User: The target is a pyridoxamine 5'-phosphate oxidase N-terminal domain-containing protein from unclassified Chloroflexota: MATLTPEQRKLFEDKNLVTVASLGKDGTPRSTAIWVDIDGDDILLNGPMTRAWMQNLKRNPKVALSIYDNKQIYNQVRVLGEVVDITSEGGEAHIDKLSQKYNGRDYPDHRPNEPRHIARVKITKVV

The starting design is a 63-residue minibinder: QSEEELESLSGNMTREERRLLAAAFRHQQKLIKLRDALENGEDVDFDDDFEAEDIFAILALFS

Here is the predicted structure of the unmutated complex.
């Protein structure tokens, strides 16, 4: 279990994009950028289970995250982590919270047949 | 971070972990270039490496 510095933690608290790398079925890393926040020592990712990166993380919990300060691009951190839980519980409220952080409004596109899930990441290494 | 610290961290990672970190960093660098192009009003070709989620996430930063 690795710990972020206060400055590194702020990257996840502020309005910055995280790039998520996960392992596809063939073992090839796949990457995409998403919104992010942090709960205690855990990084929270949000998406429906129809997203390839969510399916990959459900299959193999190993994940890498890269994040930079949108206002100072040299202020960055990368982490390795493991997804310890994926749940739809609270997923719609969580995407609203993220939407407020990034867009200043609740998420505009809740889809009942495509519920939002929260992937909880425990940090294993800070790079 | 000193070069010695980075080498030590690298020595403690599996090949799989190194590939994941490299992929995350490379994609991030592509996104930084895309963000800069959008800020400068340049024509942007979205390639197959960008998902709709990437585009949506970036555009939120300009709102």
């Amino acid at each position: 279990m690795a710990t972020l510095t206060p400055e590194q933690r702020k990257l996840f608290e502020d309005k910055n994009l995280v790039t998520v790398a996960s392992l596809g079925k063939d073992g090839t890393p796949r990457s995409t950028a998403i919104w992010v926040d942090i709960d205690g020592d855990d990084i929270l990712l949000n998406g429906p289970m129809t997203r390839a990166w969510m399916q990959n993380l459900k299959r193999n919990p190993k994940v890498a995250l890269s994040i930079y300060d949108n206002k100072q691009i040299y202020n960055q951190v990368r982490v390795l982590g493991e997804v310890v839980d994926i749940t739809s519980e609270g997923g719609e409220a969580h995407i609203d919270k993220l939407s407020q952080k990034y867009n200043g409004r609740d998420y505009p596109d809740h889809r009942p047949n495509e519920p939002r899930h929260i992937a909880r990441v425990k940090i294993t290494k800070v790079v | 971070q000193s070069e010695e610290e980075l080498e030590s961290l690298s020595g403690n990672m599996t090949r799989e972990e190194r590939r994941l970190l490299a992929a995350a960093f490379r994609h991030q660098q592509k996104l930084i270039k895309l963000r800069d192009a959008l800020e400068n009003g340049e024509d942007v070709d979205f390639d197959d490496d960008f998902e709709a989620e990437d585009i949506f996430a970036i555009l939120a930063l300009f709102s």

Where does it sit?

Advisor: Binder helix 2 lies across the target's strands, from around Leu80 to Tyr68, while helix 3 runs past target Arg51, Trp35 and Leu17. Every structure and every shift in binding described here is computed, with no measurement to confirm it.

User: Do p.Arg35Val, p.Ala52Glu and p.Ala60Ser bring about stronger predicted binding than the starting design's?

Advisor: Yes, stronger binding is predicted, and this variant becomes the current lead. In helix 3, Ser60 keeps alanine's contact with target Trp35 and adds a hydrogen bond, while position 52 stays off the interface. In helix 2, Val35 gives up arginine's hydrogen bonds to target Asn70, but binder Leu31 and Ile32 make new hydrophobic contacts. Either the hydroxyl or that packing could be responsible.

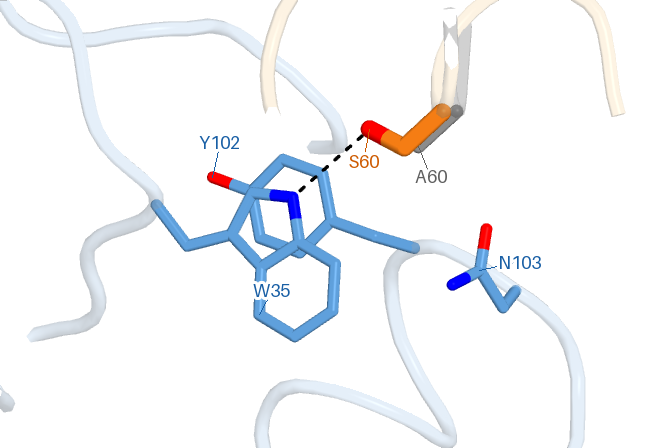
Substitution p.Ala60Ser near target Trp35, Tyr102 and Asn103, with the old side chain gray, the new one orange and target residues blue. Each close-up shows one of several predicted models, with close polar atoms joined by dashes; some don't hold up in repeat predictions, and the text doesn't count them.

User: Can you tell me whether p.Leu20Trp with p.Ala24Tyr improves or worsens binding?

Advisor: The pair greatly worsens predicted binding, leaving no reliable pose. In the current lead, helix 2 nestles Leu20 among target Ala21, Ser22, Leu23, Lys62 and Val63, and Ala24 against target Ala64. Large rings probably cannot fit so close to the strands, though either could be the obstacle.

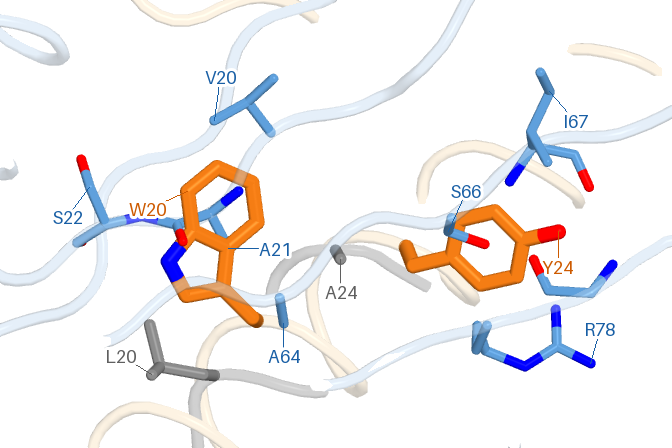
Substitutions p.Leu20Trp and p.Ala24Tyr overlaid on the earlier pose, near target Ala21, Ser22 and Ala64.

User: Sort p.His27Lys with p.Gln28Val into one of three bins: stronger binder, weaker binder, or no change.

Advisor: A much weaker binder, as modelled, with no trustworthy placement. Midway along helix 2, His27 normally rests against target Thr19, Ser31 and Thr32, and Gln28 hydrogen-bonds to target Ser66, Gln76 and the Ile67 backbone. Valine's side chain cannot make those bonds, and lysine may suit the uncharged patch poorly.

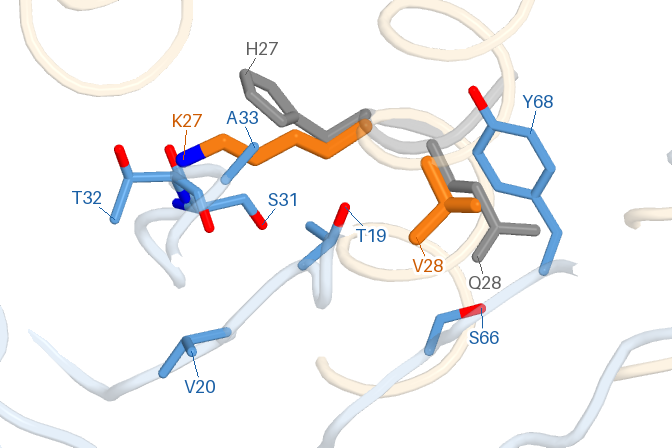
Substitutions p.His27Lys and p.Gln28Val overlaid on the earlier pose, near target Thr19, Ser31, Ser66 and Tyr68.

User: Do p.Leu21Tyr and p.Glu39Ala confer improved recognition of the target?

Advisor: No; predicted recognition is about the same, so the current lead stays. In helix 2, Tyr21 keeps leucine's contact with target Val127 but trades Ala64 and Leu80 for a hydrogen bond to Arg78, perhaps an even exchange. Ala39 loses only a glancing contact with target Asn70.

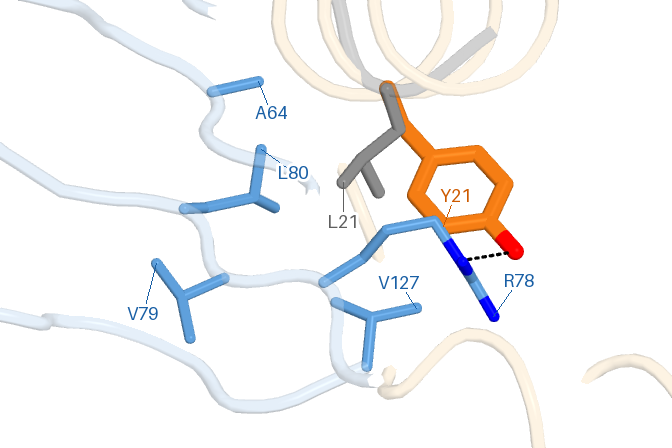
Substitution p.Leu21Tyr among target Ala64, Arg78, Leu80 and Val127.

User: Statement: p.Gln1Met, p.Gly11Lys and p.Glu53Asp would impair recognition of the target. True?

Advisor: Not true; computed recognition holds steady, and none is kept. Loop positions 1 and 11 make no lasting contact before or after. In helix 3, the shorter Asp53 no longer reaches target Ile34, yet its carboxylate preserves the salt bridge to target Arg51 and the hydrogen bond to target Trp53.

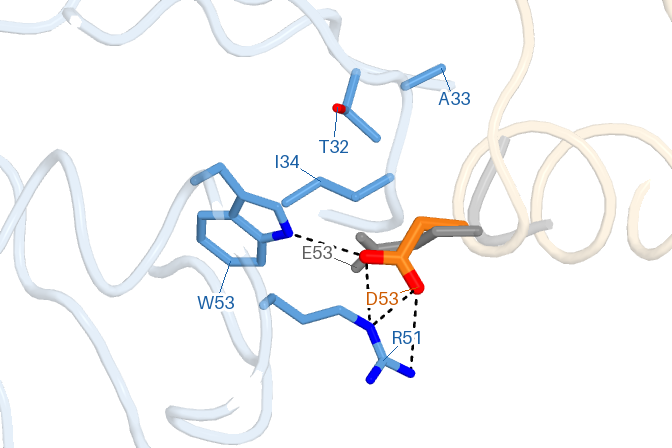
Substitution p.Glu53Asp beside target Ile34, Arg51 and Trp53.

User: Do p.Leu21Met, p.Ala23Ile and p.Glu51Tyr give stronger binding than the current lead's?

Advisor: No, predicted binding weakens, and they are dropped. Met21 swaps target Ala64 for Arg78, and Tyr51, in a loop, gains contact with target Arg30. Ile23 adds contact with target Ala21, but the backbone hydrogen bond from position 23 to target Ser31 disappears. The branched side chain may hold helix 2 away, although its effect is not isolated.

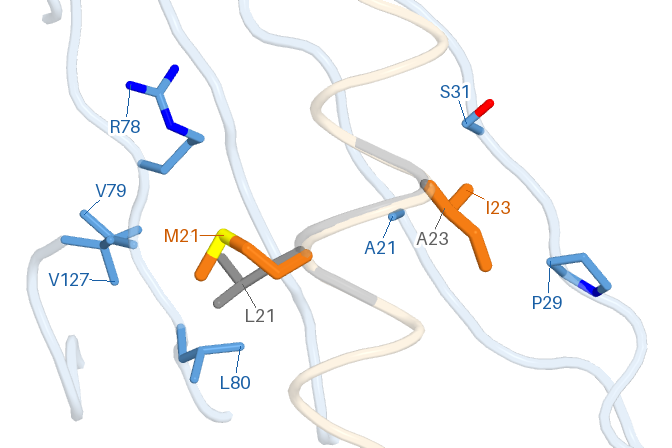
Substitutions p.Leu21Met and p.Ala23Ile near target Pro29, Ser31, Arg78 and Leu80.

User: Does combining p.Met13Tyr, p.Gln29Ser and p.Glu39Leu improve or worsen binding?

Advisor: Neither; it looks neutral in the prediction and is not adopted. Loop residue Tyr13 adds target Val127 to methionine's contacts with Leu80 and Lys125, but binder Leu21 and Ala24 lose target Ala64, possibly offsetting that. Positions 29 and 39 in helix 2 shed only faint contacts.

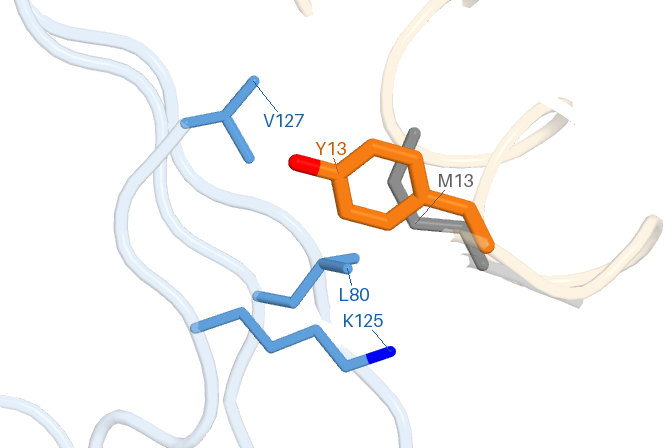
Substitution p.Met13Tyr beside target Leu80, Lys125 and Val127.

User: Which bin fits p.Ala24Tyr with p.Phe56Trp: stronger, weaker or no change?

Advisor: Far weaker by prediction, with no dependable pose. In the current lead, Phe56 of helix 3 lies against target Trp35 and Tyr107, where a bigger ring might crowd. However, both variants carrying Tyr24 lose their pose, which suggests that the space by target Ala64 needs a small residue.

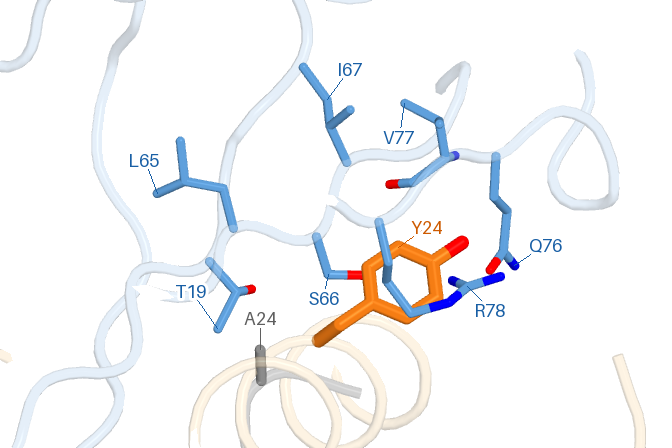
Substitution p.Ala24Tyr overlaid on the earlier pose, near target Thr19, Ser66 and Arg78.

User: Do p.His27Ser, p.Ser60Leu and p.Ser63Ala improve recognition of the target?

Advisor: No, modelled recognition worsens sharply. Ser27 gains a hydrogen bond to target Ser31 but loses histidine's contact with Thr32. Leu60 still meets target Trp35 without hydrogen-bonding to it, and terminal Ala63 loses the bond to target Asn103. Binder Ala23 and Glu53 also lose hydrogen bonds, so the cost may be spread across both helices.

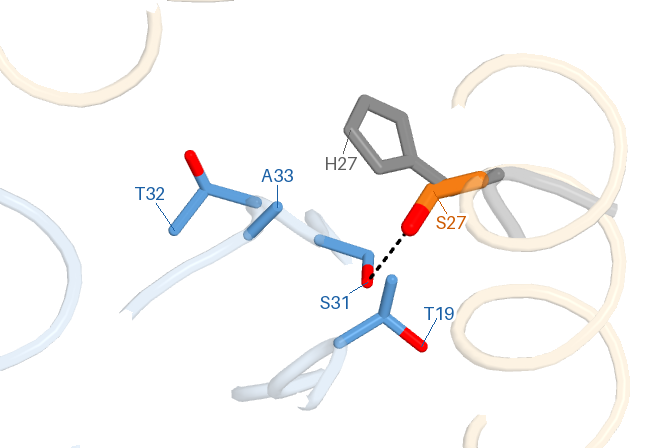
Substitution p.His27Ser beside target Thr19, Ser31 and Thr32.

User: Statement: p.Leu9Arg with p.Phe25Tyr would impair recognition. True?

Advisor: Not true; recognition is expected to stay level, and the current lead stands. Position 9, in helix 1, is off the interface. In helix 2, Tyr25 leans against target Arg78 as phenylalanine does, and its hydroxyl finds no target partner.

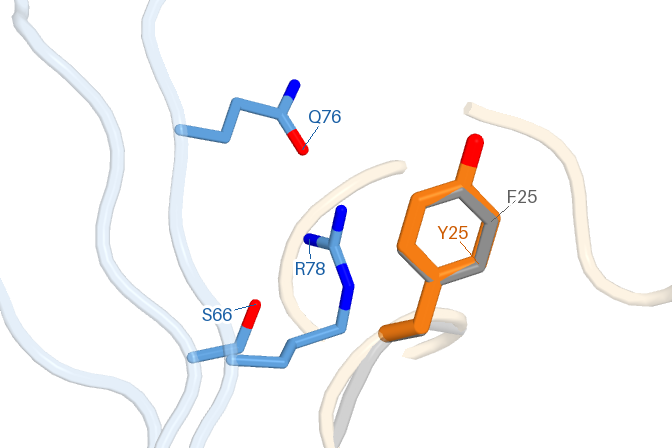
Substitution p.Phe25Tyr near target Ser66, Gln76 and Arg78.

User: Do p.Leu31Val and p.Glu53Asp bring about stronger binding than the current lead's?

Advisor: Yes, stronger binding is predicted, and this variant is now the current lead. In helix 2, Val31 only brushes target Leu17 and Tyr68, which leucine contacts firmly. Asp53 keeps its bonds to target Arg51 and Trp53. Binder Glu17 regains a salt bridge to target Lys125, and binder Glu51 meets target Arg30. Since Asp53 also occurs in a neutral variant, the smaller Val31 may be letting the binder settle, but it is never tested alone.

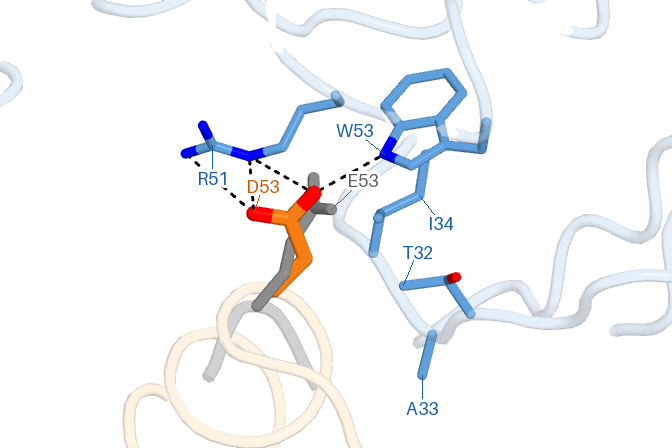
Substitution p.Glu53Asp with target Thr32, Ile34, Arg51 and Trp53.

User: Can you tell me whether p.Glu17Arg with p.Leu61Phe improves or worsens binding?

Advisor: It worsens predicted binding and is set aside. In helix 2, Arg17 replaces the salt bridge to target Lys125 with a like charge, and binder Asn12 loses its backbone bond to that lysine. In helix 3, Phe61 adds contacts with target Asn16, Asn70 and Tyr102, but binder Ala57 loses target Leu17. Repulsion or crowding could explain the decline.

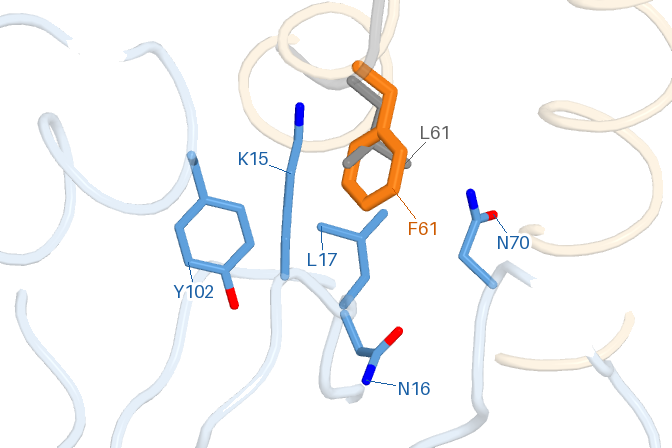
Substitution p.Leu61Phe among target Lys15, Asn16, Leu17, Asn70 and Tyr102.

User: Sort p.Phe25Asn with p.Glu51Asp: stronger binder, weaker binder, or no change.

Advisor: No change is predicted, so neither is kept. Asn25 maintains contact with target Arg78 and adds a hydrogen bond, suggesting a ring is optional there. The shorter Asp51 retains glutamate's hydrogen bond to target Thr32 but loses its salt bridge to Arg30.

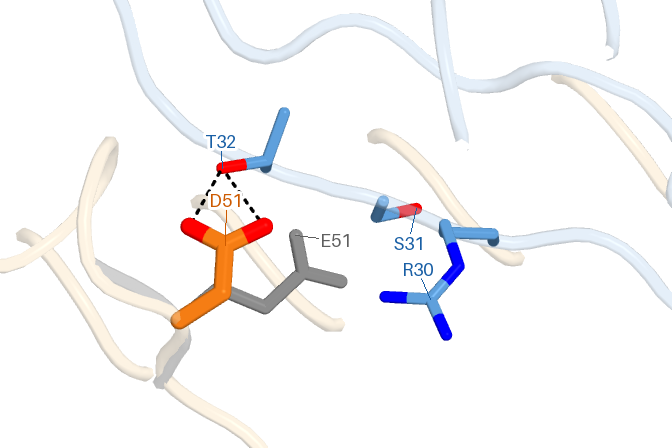
Substitution p.Glu51Asp beside target Arg30, Ser31 and Thr32.

User: Do p.Arg15Glu and p.Ala23Ser confer improved recognition?

Advisor: No; computed recognition is essentially unaffected, and the current lead remains. The charge reversal at position 15 in helix 2 lies off the interface. Ser23 keeps alanine's contacts with target Pro29 and Ser31 and adds a hydrogen bond to Ser31, which may merely replace one with water.

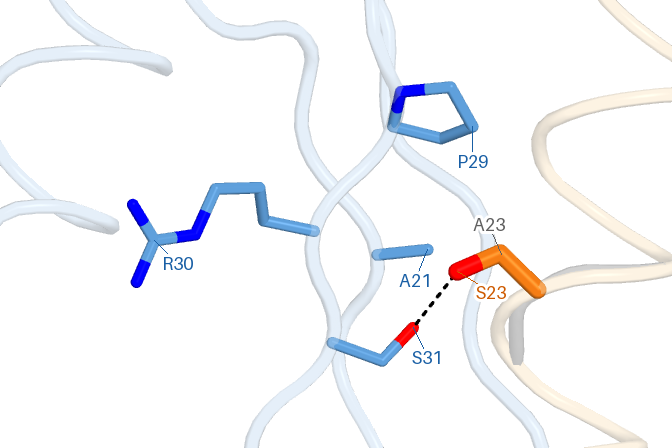
Substitution p.Ala23Ser near target Ala21, Pro29 and Ser31.

User: Statement: p.Ala23Ser with p.Glu39Lys would impair recognition. True?

Advisor: Not true; modelled recognition stays steady, and the pair is not retained. Ser23 again bonds to target Ser31, and Lys39 turns a fleeting touch of target Asn70 into hydrogen bonds. Binder Glu51 loses contact with target Arg30, but the contacts do not clearly explain the lack of gain.

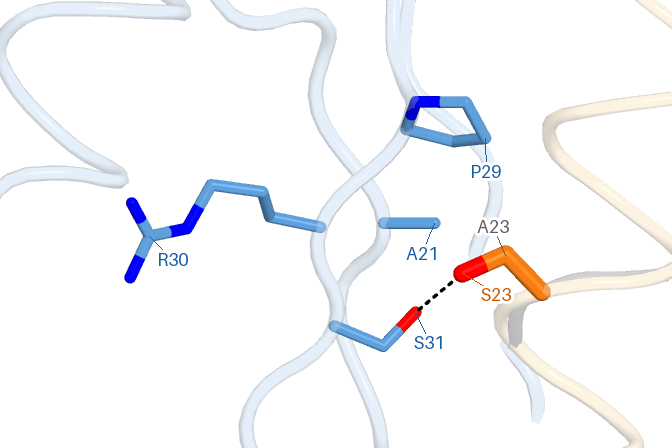
Substitution p.Ala23Ser with target Pro29, Arg30 and Ser31.

User: Do p.Phe25Leu, p.Gln28Asn and p.Ala57Leu give stronger binding than the current lead's?

Advisor: No, predicted binding weakens greatly. Leu25 still meets target Arg78. The shorter Asn28 keeps hydrogen bonds to target Ser66 and Gln76 but misses the Ile67 backbone and Tyr68. Leu57 shifts from target Leu17 to Trp35, while binder Phe56 loses its contact with that tryptophan and Ser60 its hydrogen bond. Lost reach at 28 and excess bulk at 57 are both plausible causes.

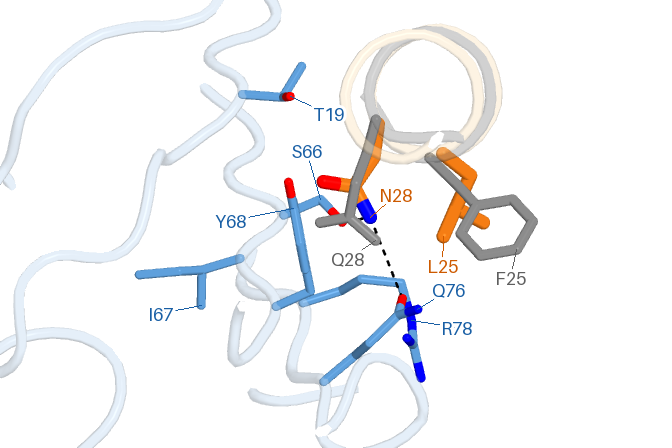
Substitutions p.Gln28Asn and p.Phe25Leu near target Ser66, Ile67, Tyr68, Gln76 and Arg78.

User: Does combining p.Gln1Met, p.Met13Tyr and p.Glu51Asp improve or worsen binding?

Advisor: Neither; the prediction is neutral, and the current lead holds. Met1 and Tyr13 both gain contact with target Val127, while Asp51 gives up target Arg30 and binder Leu21 loses target Ala64. These exchanges may cancel out.

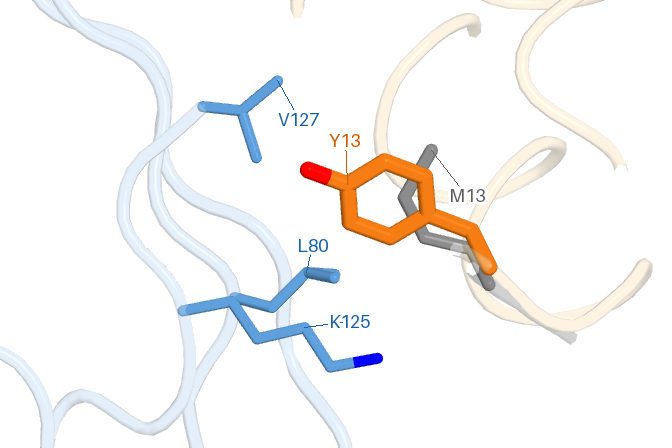
Substitution p.Met13Tyr with target Leu80, Lys125 and Val127.

User: Which bin fits p.Gln1Met, p.Ala23Ser and p.Phe25His: stronger, weaker or no change?

Advisor: No change, as computed, so they are not carried forward. Met1 makes no lasting contact here, Ser23 repeats its bond to target Ser31, and His25 exchanges phenylalanine's packing against target Arg78 for a hydrogen bond. That arginine seems to accept either kind of partner.

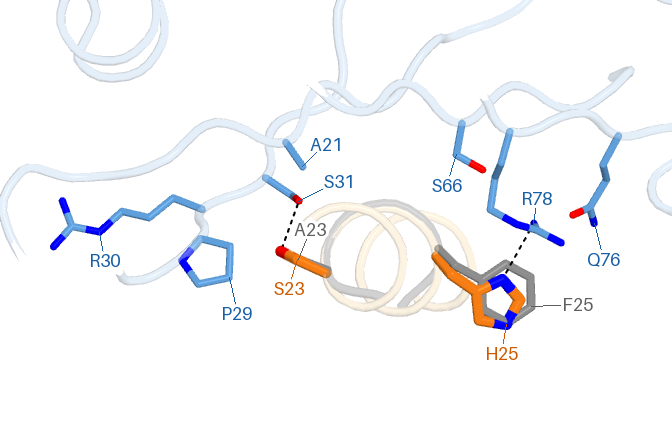
Substitutions p.Ala23Ser and p.Phe25His near target Pro29, Ser31 and Arg78.

User: Which design comes out best overall?

Advisor: The one carrying p.Leu31Val, p.Arg35Val, p.Ala52Glu, p.Glu53Asp and p.Ala60Ser. It is predicted to bind far better than the starting design, with a confidently modelled interface.

Its sequence is: QSEEELESLSGNMTREERRLLAAAFRHQQKVIKLVDALENGEDVDFDDDFEEDDIFAILSLFS

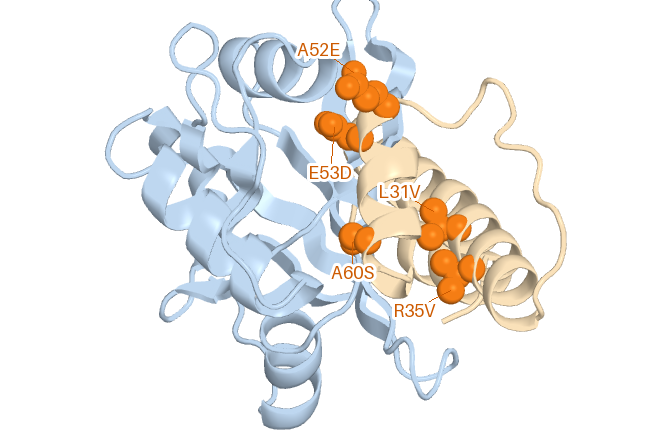
The final complex, with the target pale blue, the binder pale orange and side chains that differ from the start as orange spheres.

User: What does this target want from a binder?

Advisor: The predictions favor a close fit of helix 2 against the strands: leucine at binder position 20, alanine at 24, alanine or serine at 23, histidine at 27, and glutamine at 28, long enough to reach the target Ile67 backbone. Valines at 31 and 35 accompany the predicted gains.

Along helix 3, they favor Phe56 and the hydrogen-bonding Ser60 at target Trp35, a small Ala57 and Leu61 at target Leu17, and terminal Ser63 at target Asn103. Acidic side chains suit binder positions 17 and 53, facing target Lys125 and Arg51. Binder positions 13, 25 and 39 are more forgiving.

The predictions disfavor bulk at 20, 23, 24 and 57, shortening 27 or 28, removing the hydroxyls at 60 and 63, and a positive charge at 17. All of these come from combined substitutions, so each is an inference. Extra contacts at the margins bring no predicted benefit, so preserving the central fit appears to matter most.